The target is a PilZ domain-containing protein from Rhizobiaceae.

Target sequence: MSMIMHRAEARPGQTSATYKHFFLERPCRILVVGQHLKPKTKYNGLLRHISIGGAMIDFNPAVSLPQHFFVEIIGFPEEIGSTVVHRSGSELGVRFNMQLTPEFIRQLIRMDFAQNSIATR

Starting minibinder sequence: SEDDEFAAEVAAVNPEEDDPEDVLLSFLSLHRRVKRSLRRVNLLLKFIDKFEKKVIDKLPKSERKDVKKMLKEARSDLKALKKEIEAELAAQ

This is the structural model for those sequences.
Amino acid sequence: MSMIMHRAEARPGQTSATYKHFFLERPCRILVVGQHLKPKTKYNGLLRHISIGGAMIDFNPAVSLPQHFFVEIIGFPEEIGSTVVHRSGSELGVRFNMQLTPEFIRQLIRMDFAQNSIATR
Amino acid sequence: SEDDEFAAEVAAVNPEEDDPEDVLLSFLSLHRRVKRSLRRVNLLLKFIDKFEKKVIDKLPKSERKDVKKMLKEARSDLKALKKEIEAELAAQ
């Protein structure tokens, strides 16, 4: 395979490491698509930080995942196409196959604050 | 130290030049990381004061009421946490 996964030092703007990351604490699901119209397998996770280009998710290290899957953030209907970047212990780093909009990030971070403030607990 | 890194992130936010929406997002993200650190609590309380003085009026008028409510809730949360931490220190 000549594409040895383009070097980790990819051009600026192409990795989640080059975007501003925002911390949050939000449940999410990893949706693994089966072959031939089989039902999706859903696994729970906890979204810990996010950018327009990727995210870090706390995830059960005992669960085997394919290289590609979808992430669904609880409270939002979007299924976000994602690719594994790294796994270390419970830490699952993903890159989004298409960038999220800044407006989506704003909405997400504001909702996370509102649902975790003293007034809503 | 992790508190020094937190302080550097707070200092990197420029309320005079940064997009006011991004300043808000930076604050909300930092608030998630305050943990039980008195130093971080105090840094964020100062951040709120600066935000109210320099950033609120730069936000779209339609958002100002909601953002003011967010800041009031955050200040209340941080003050309550500050009292908890100070009480724990006094009991040692």

All structures and effects described here are computed predictions, and none has been measured in the laboratory.

## Variant 1: L28->T

The mutation L28->T, in binder helix 2, is predicted to weaken binding greatly. Leucine lies against target I109, R110 and F113, whereas the threonine variant cannot be placed reliably. A shorter, polar side chain probably leaves this largely hydrophobic patch unfilled. The starting design remains the incumbent, the best design so far.

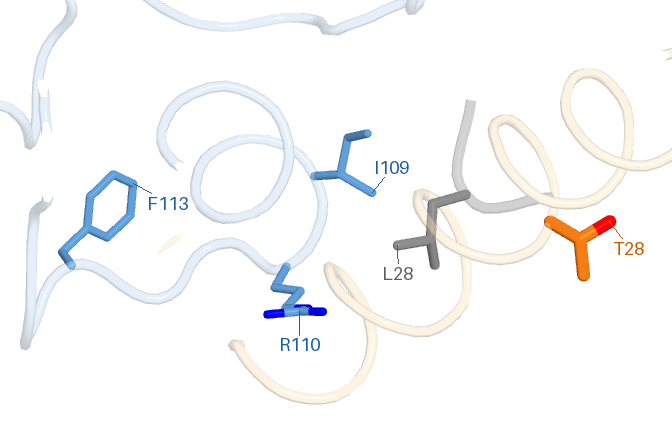
Binder L28->T, with the old side chain in gray, the new one in orange, and target I109, R110 and F113 in blue. These views use one predicted model apiece and draw its polar contacts as dashes; a bond that most other predictions lack is treated as absent in the text.

## Variant 2: S29->V and E63->A

With S29->V in helix 2 and E63->A in helix 4, the modelled interface deteriorates sharply. In the incumbent, S29 touches target F22 and hydrogen bonds to the backbone of target F23, while E63 forms a salt bridge with target R110. Neither replacement side chain can make these polar interactions, and no dependable pose emerges. Either mutation could be responsible.

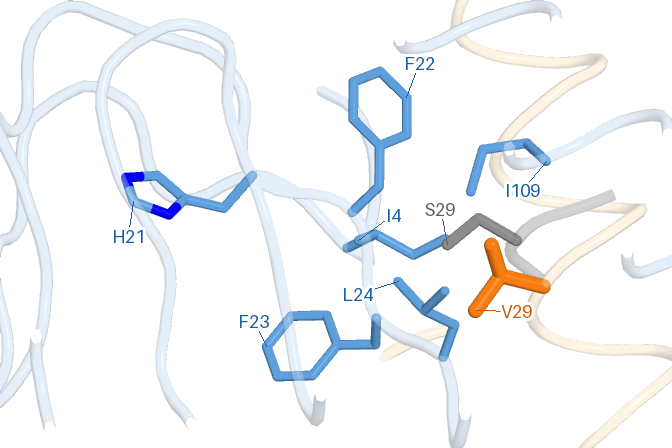
Binder S29->V beside target H21, F22, F23 and L24.

## Variant 3: R32->F and A74->I

The pairing of R32->F in helix 2 and A74->I in helix 4 is strongly disfavored by the calculation. R32 lies along target F23, L24, E25 and N116 and forms salt bridges with target E25 and D112, while A74 meets target F113. The new binding geometry is uncertain, but phenylalanine removes a complementary charge and branched isoleucine may crowd F113.

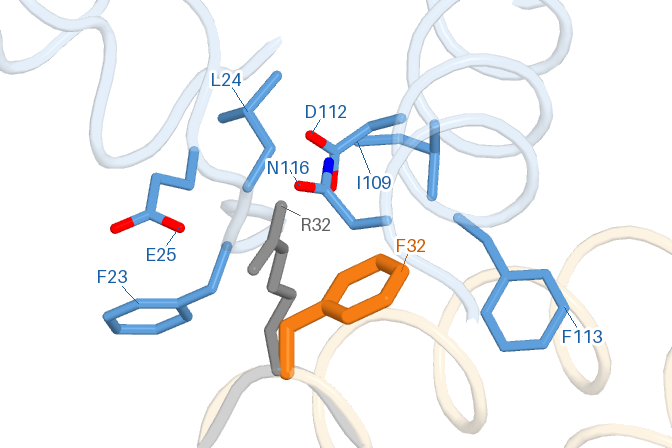
Binder R32->F, laid onto the incumbent's pose, near target F23, E25, D112 and N116.

## Variant 4: S26->Y and D77->W

Predicted binding is weaker with S26->Y in helix 2 and D77->W in helix 4. S26 only grazes target K20 and F22, and D77 rests on target I118. Large aromatic groups may fit poorly at one or both of these peripheral sites, although the variant yields no trustworthy pose to confirm this.

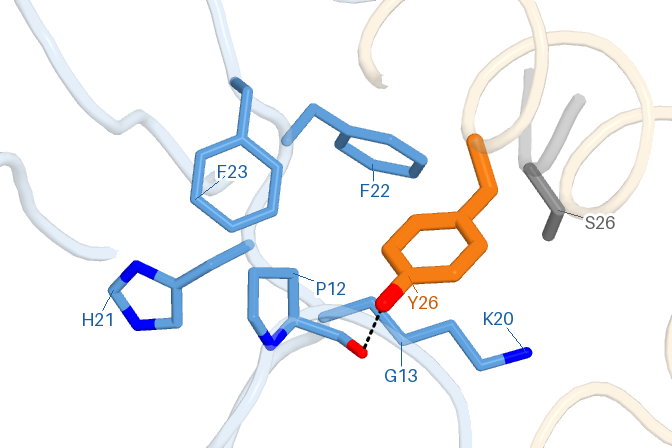
Binder S26->Y near target K20, H21, F22 and F23.

## Variant 5: L24->F and R32->H

Introducing L24->F and R32->H into binder helix 2 makes predicted binding much weaker. Binder L24 has only marginal contact with target R110, whereas R32 is extensively engaged. Histidine, shorter and mostly neutral, is unlikely to reproduce the salt bridges to target E25 and D112. The variant has no reliable placement, however, and the added phenylalanine may also contribute.

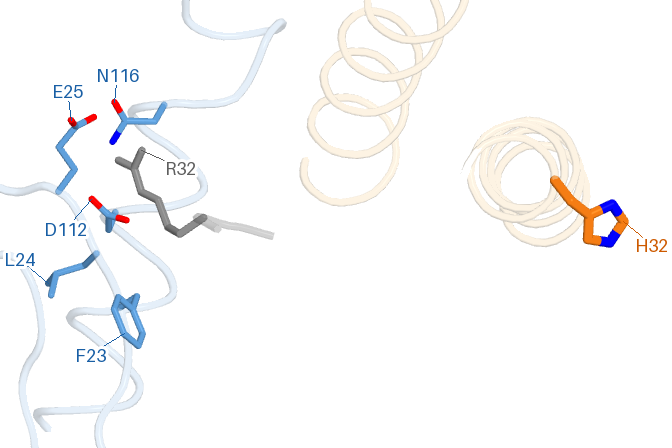
Binder R32->H, superimposed on the incumbent's pose, with target F23, L24, E25, D112 and N116.

## Variant 6: H31->F and D66->E

With H31->F in helix 2 and D66->E in helix 4, the modelled interface improves. H31 contacts only target F113, while F31 also reaches target I118. E66 brushes target R110, where D66 has no steady partner. Elsewhere, binder V34 gains contact with I118, and binder R32 gains hydrogen bonds to the target backbone at D112 and N116 but loses its salt bridge to E25. Binder E21 no longer rests against target R106.

A nonpolar ring plausibly suits F113 and I118 better than histidine does, though the two mutations are not tested separately. Both pass into the new incumbent.

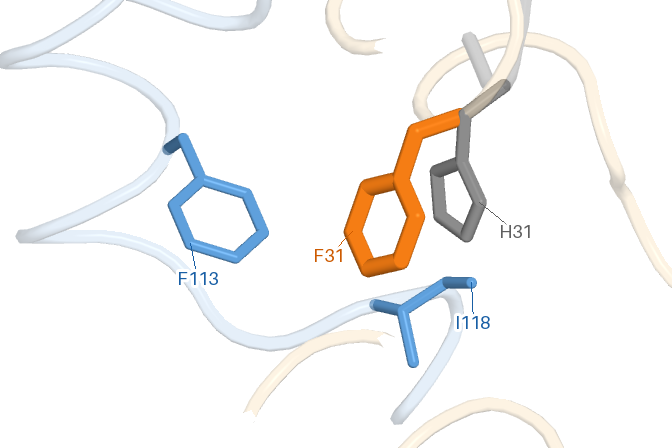
Binder H31->F beside target F113 and I118.

## Variant 7: L59->F

L59->F, in a binder loop, is predicted to strengthen binding. Leucine makes no persistent target contact, and phenylalanine only skims target R110, while binder E21 recovers its packing against target R106. These small changes do not clearly explain the gain, which may be indirect. F59 is carried forward.

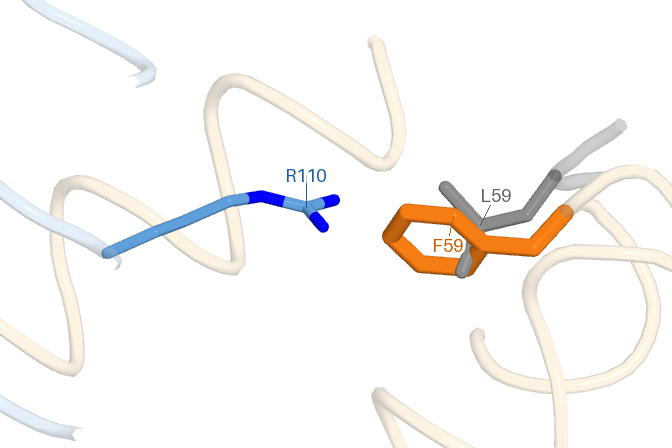
Binder L59->F and target R110.

## Variant 8: R36->G

The loop mutation R36->G leaves predicted binding essentially unchanged. Arginine makes glancing contact with target T120 and glycine has no steady contact, suggesting that this side chain contributes little. The incumbent keeps R36.

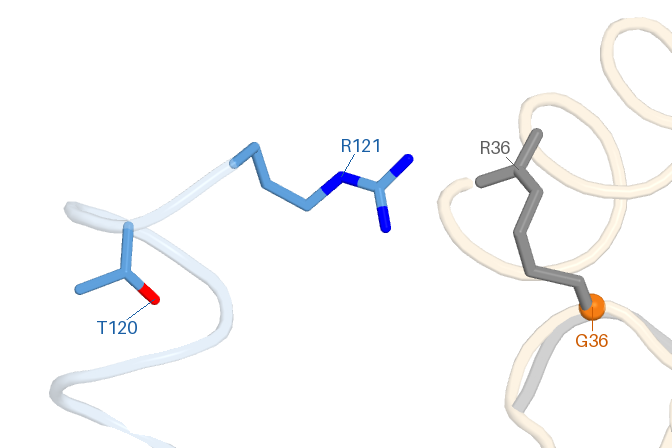
Binder R36->G near target T120 and R121.

## Variant 9: S29->Y and F31->Y

Two tyrosine mutations in helix 2, S29->Y and F31->Y, are heavily disfavored by the calculation. S29 sits close to target F22 and the F23 backbone, where a ring probably lacks room. F31 covers target F113 and I118, a nonpolar surface that may accommodate a hydroxyl poorly. No credible pose results, and the two effects cannot be separated.

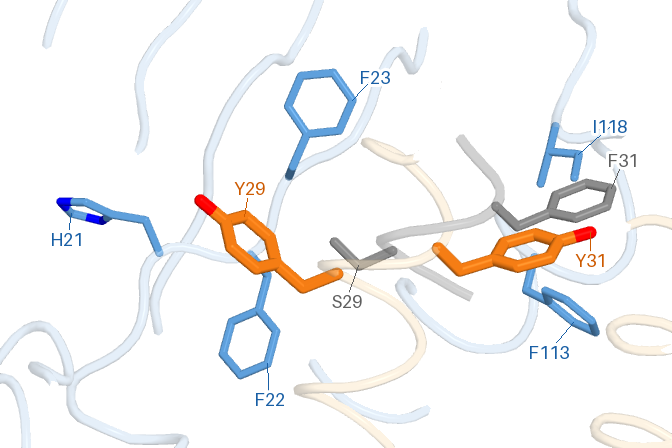
Binder S29->Y and F31->Y with target F22, F23, F113 and I118.

## Variant 10: R33->L and M70->L

When R33->L in helix 2 accompanies M70->L in helix 4, the modelled interface deteriorates. L33 preserves the contact with target F23, but L70 touches only target F113, whereas methionine also reaches R110. The binder shifts, bringing its E9 and S29 against F23. Binder R32 gains a hydrogen bond to the backbone of target E25, but loses the one to N116 and its packing on target F23 and L24. The new contacts apparently fail to compensate, and neither mutation is retained.

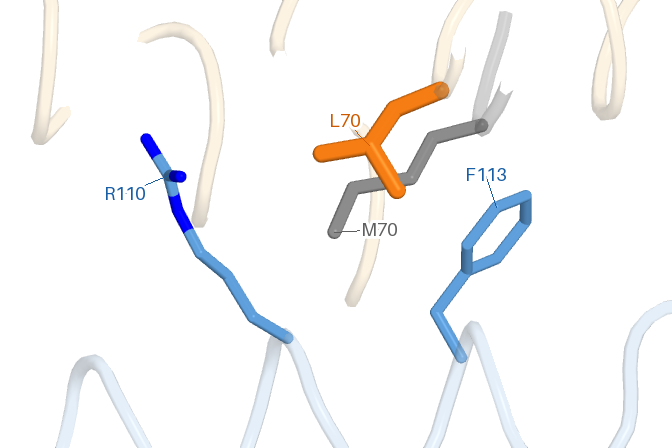
Binder M70->L beside target R110 and F113.

## Variant 11: V67->E

V67->E, in helix 4, is predicted to weaken binding. Valine scarcely reaches target R110, and glutamate forms a salt bridge with it. However, binder E63 loses its own bridge to R110, and binder M70 loses its packing there. The added carboxylate seems to compete for an arginine that is already engaged, so a new salt bridge need not be a net gain.

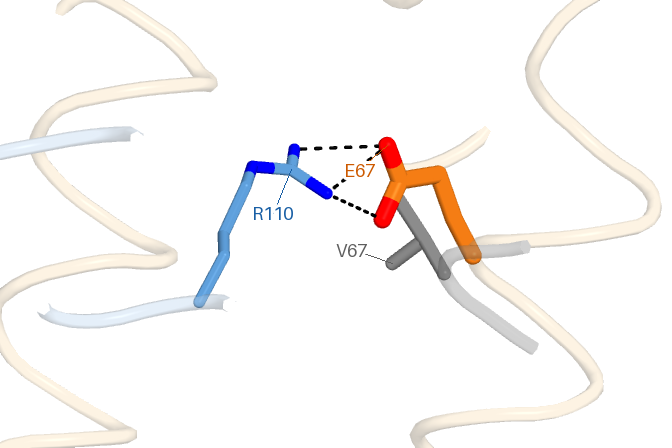
Binder V67->E and target R110.

## Variant 12: S26->T

With S26->T in helix 2, the modelled interface is about as favorable as before. In the present incumbent, serine hydrogen bonds to target K20, and threonine does the same. Its extra methyl group appears to add nothing, and the mutation is not adopted.

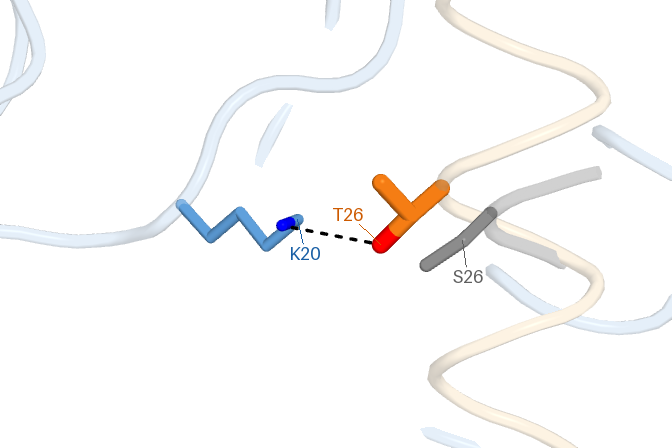
Binder S26->T beside target K20.

## Variant 13: L28->W and S29->L

Combining L28->W and S29->L in helix 2 gives far weaker predicted binding. The incumbent fits L28 against target I109, R110 and F113, and S29 against target F22 and F23, but the variant finds no dependable arrangement. Enlarging both side chains may hold the helix away from the target, and leucine also lacks the serine hydroxyl.

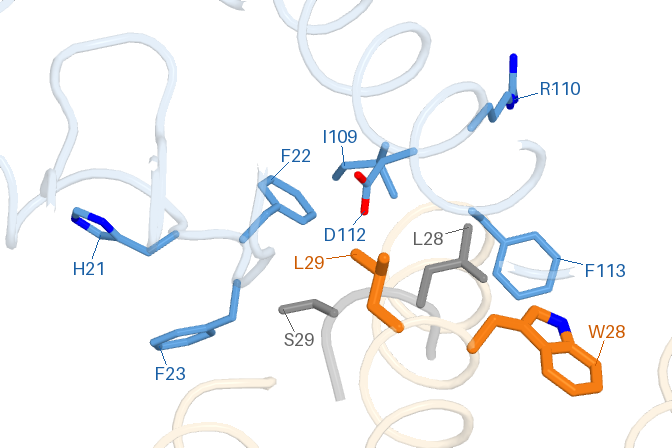
Binder L28->W and S29->L among target F22, F23, I109, R110 and F113.

## Variant 14: L28->R and S29->V

L28->R and S29->V, at the same positions, cause the modelled interface to deteriorate severely. Arginine brings a positive charge to the site where leucine meets hydrophobic target I109 and F113 and the positively charged R110. Valine has no hydroxyl to offer the backbone of target F23. Either mismatch could explain why the binder cannot be placed with confidence.

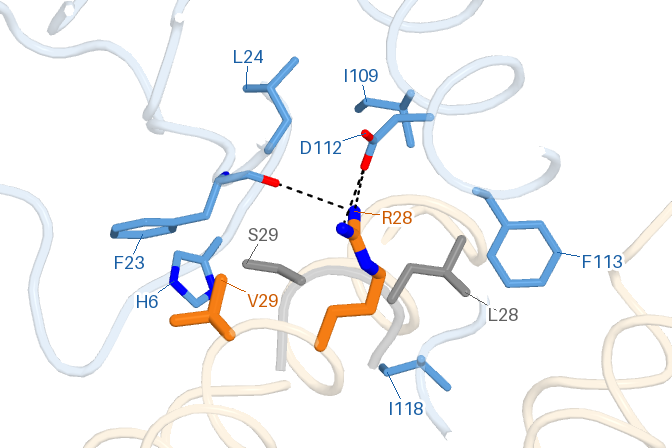
Binder L28->R and S29->V near target F23, I109, D112 and F113.

## Variant 15: R32->N and A74->R

The variant carrying R32->N in helix 2 and A74->R in helix 4 is disfavored by the calculation. R32 contacts target F23 and L24, pairs with the charge of D112, and bonds to the target backbone at D112, N116 and S117. Asparagine bonds to the backbone at D112, F113 and N116 and touches the latter two residues, but forfeits the salt bridge and the packing on F23 and L24. R74 stays in contact with target F113.

The pose shifts, so that binder E9 meets target F23 and binder D18 and D22 engage target K20. Meanwhile, binder L28 leaves target I109 and R110, and binder S29 leaves target F22. Peripheral gains seem a poor exchange for this central packing.

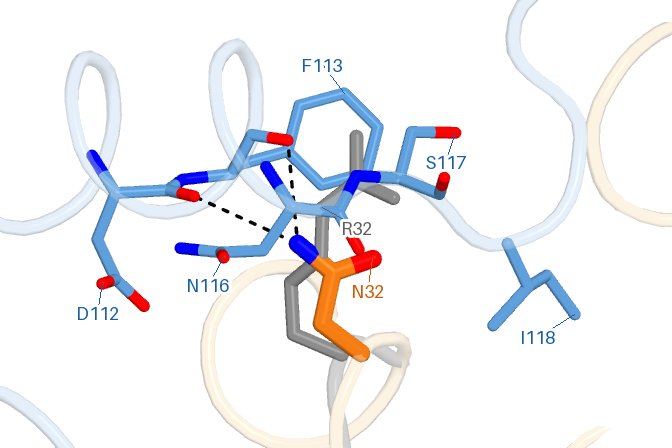
Binder R32->N, with the old binder laid onto the new pose, near target D112, F113, N116 and S117.

## Variant 16: A74->F

On its own, A74->F in helix 4 is predicted to weaken binding greatly. Alanine already touches target F113, and the phenylalanine variant has no reliable pose. There is probably little room for rigid bulk here. This agrees with the uncertain placement of the variant containing A74->I, whereas flexible arginine may be able to bend aside.

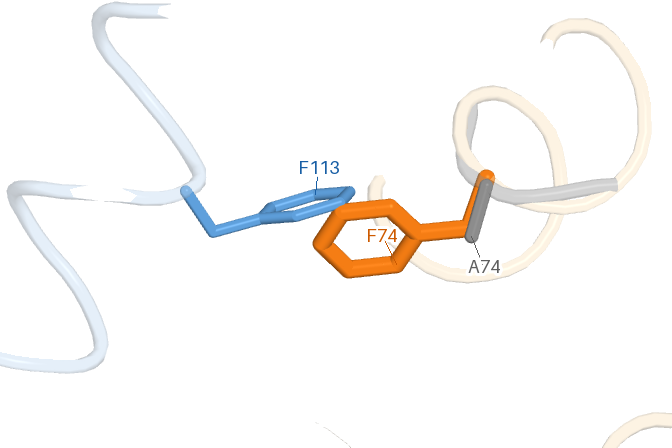
Binder A74->F, laid onto the incumbent's pose, beside target F113.

## Variant 17: S26->D and D77->Q

Predicted binding is stronger with S26->D in helix 2 and D77->Q in helix 4. Aspartate turns the hydrogen bond with target K20 into a salt bridge. Glutamine keeps the contact with target I118, adds one with S117, and hydrogen bonds to the I118 backbone. Binder E63 loses its bridge to target R110. Charge pairing at one edge and a longer, neutral amide at the other may both help, though their shares are unknown. Both mutations are kept.

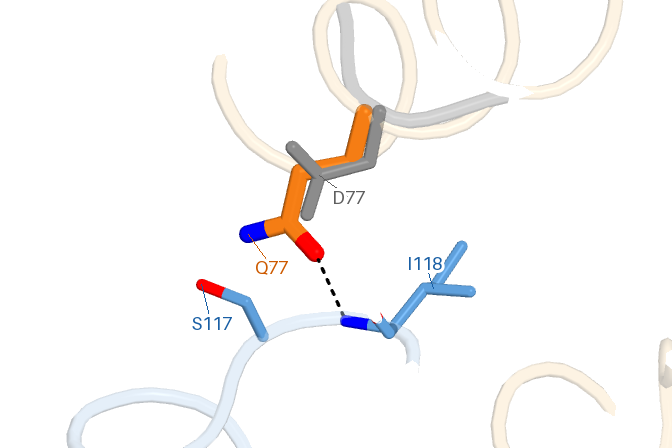
Binder D77->Q beside target S117 and I118.

## The final design and the target's preferences

The best design is variant 17, which carries S26->D, H31->F, L59->F, D66->E and D77->Q. Its predicted binding is far stronger than that of the starting design, and its interface is modelled with confidence.

Final sequence: SEDDEFAAEVAAVNPEEDDPEDVLLDFLSLFRRVKRSLRRVNLLLKFIDKFEKKVIDKFPKSERKEVKKMLKEARSQLKALKKEIEAELAAQ

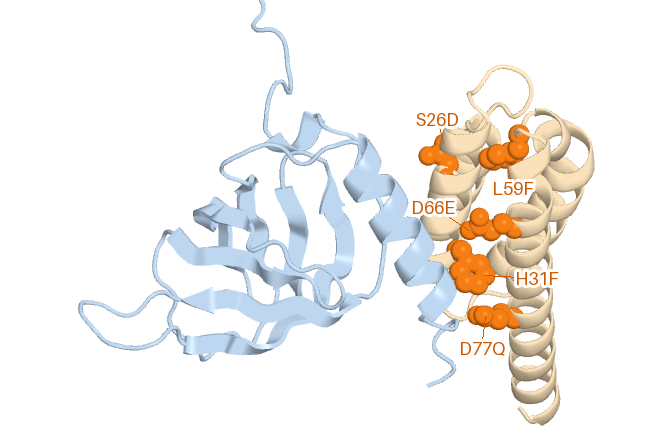
The whole final complex, with the target in pale blue, the binder in pale orange, and side chains that differ from the start as orange spheres.

The predictions favor an interface centered on binder helix 2. They support leucine at position 28 against target I109, R110 and F113, flanked by binder L25 on target F22, R106 and I109. They also point to a small hydrogen-bonding residue at 29 for the backbone of target F23, a nonpolar ring at 31 for target F113 and I118, and arginine at 32 for target D112 and the nearby backbone. The evidence for these last three positions comes only from paired mutations.

Around this center, the calculation favors an acid at binder position 26 facing target K20, methionine at 70 spanning target R110 and F113, and glutamine at 77 beside target S117 and I118, again on paired evidence. Single mutations support a small residue at 74 and, for unclear reasons, phenylalanine at 59. In the final model, binder E21 and E66 both pair with target R110, while binder V34, L78 and L81 add hydrophobic packing around target I118.

The predictions argue against polar or oversized residues at binder position 28, larger residues at 29, replacement of the arginine at 32, rigid bulk at 74, large aromatics introduced together at 26 and 77, and an extra acid at 67 that appears to displace the existing partners of target R110.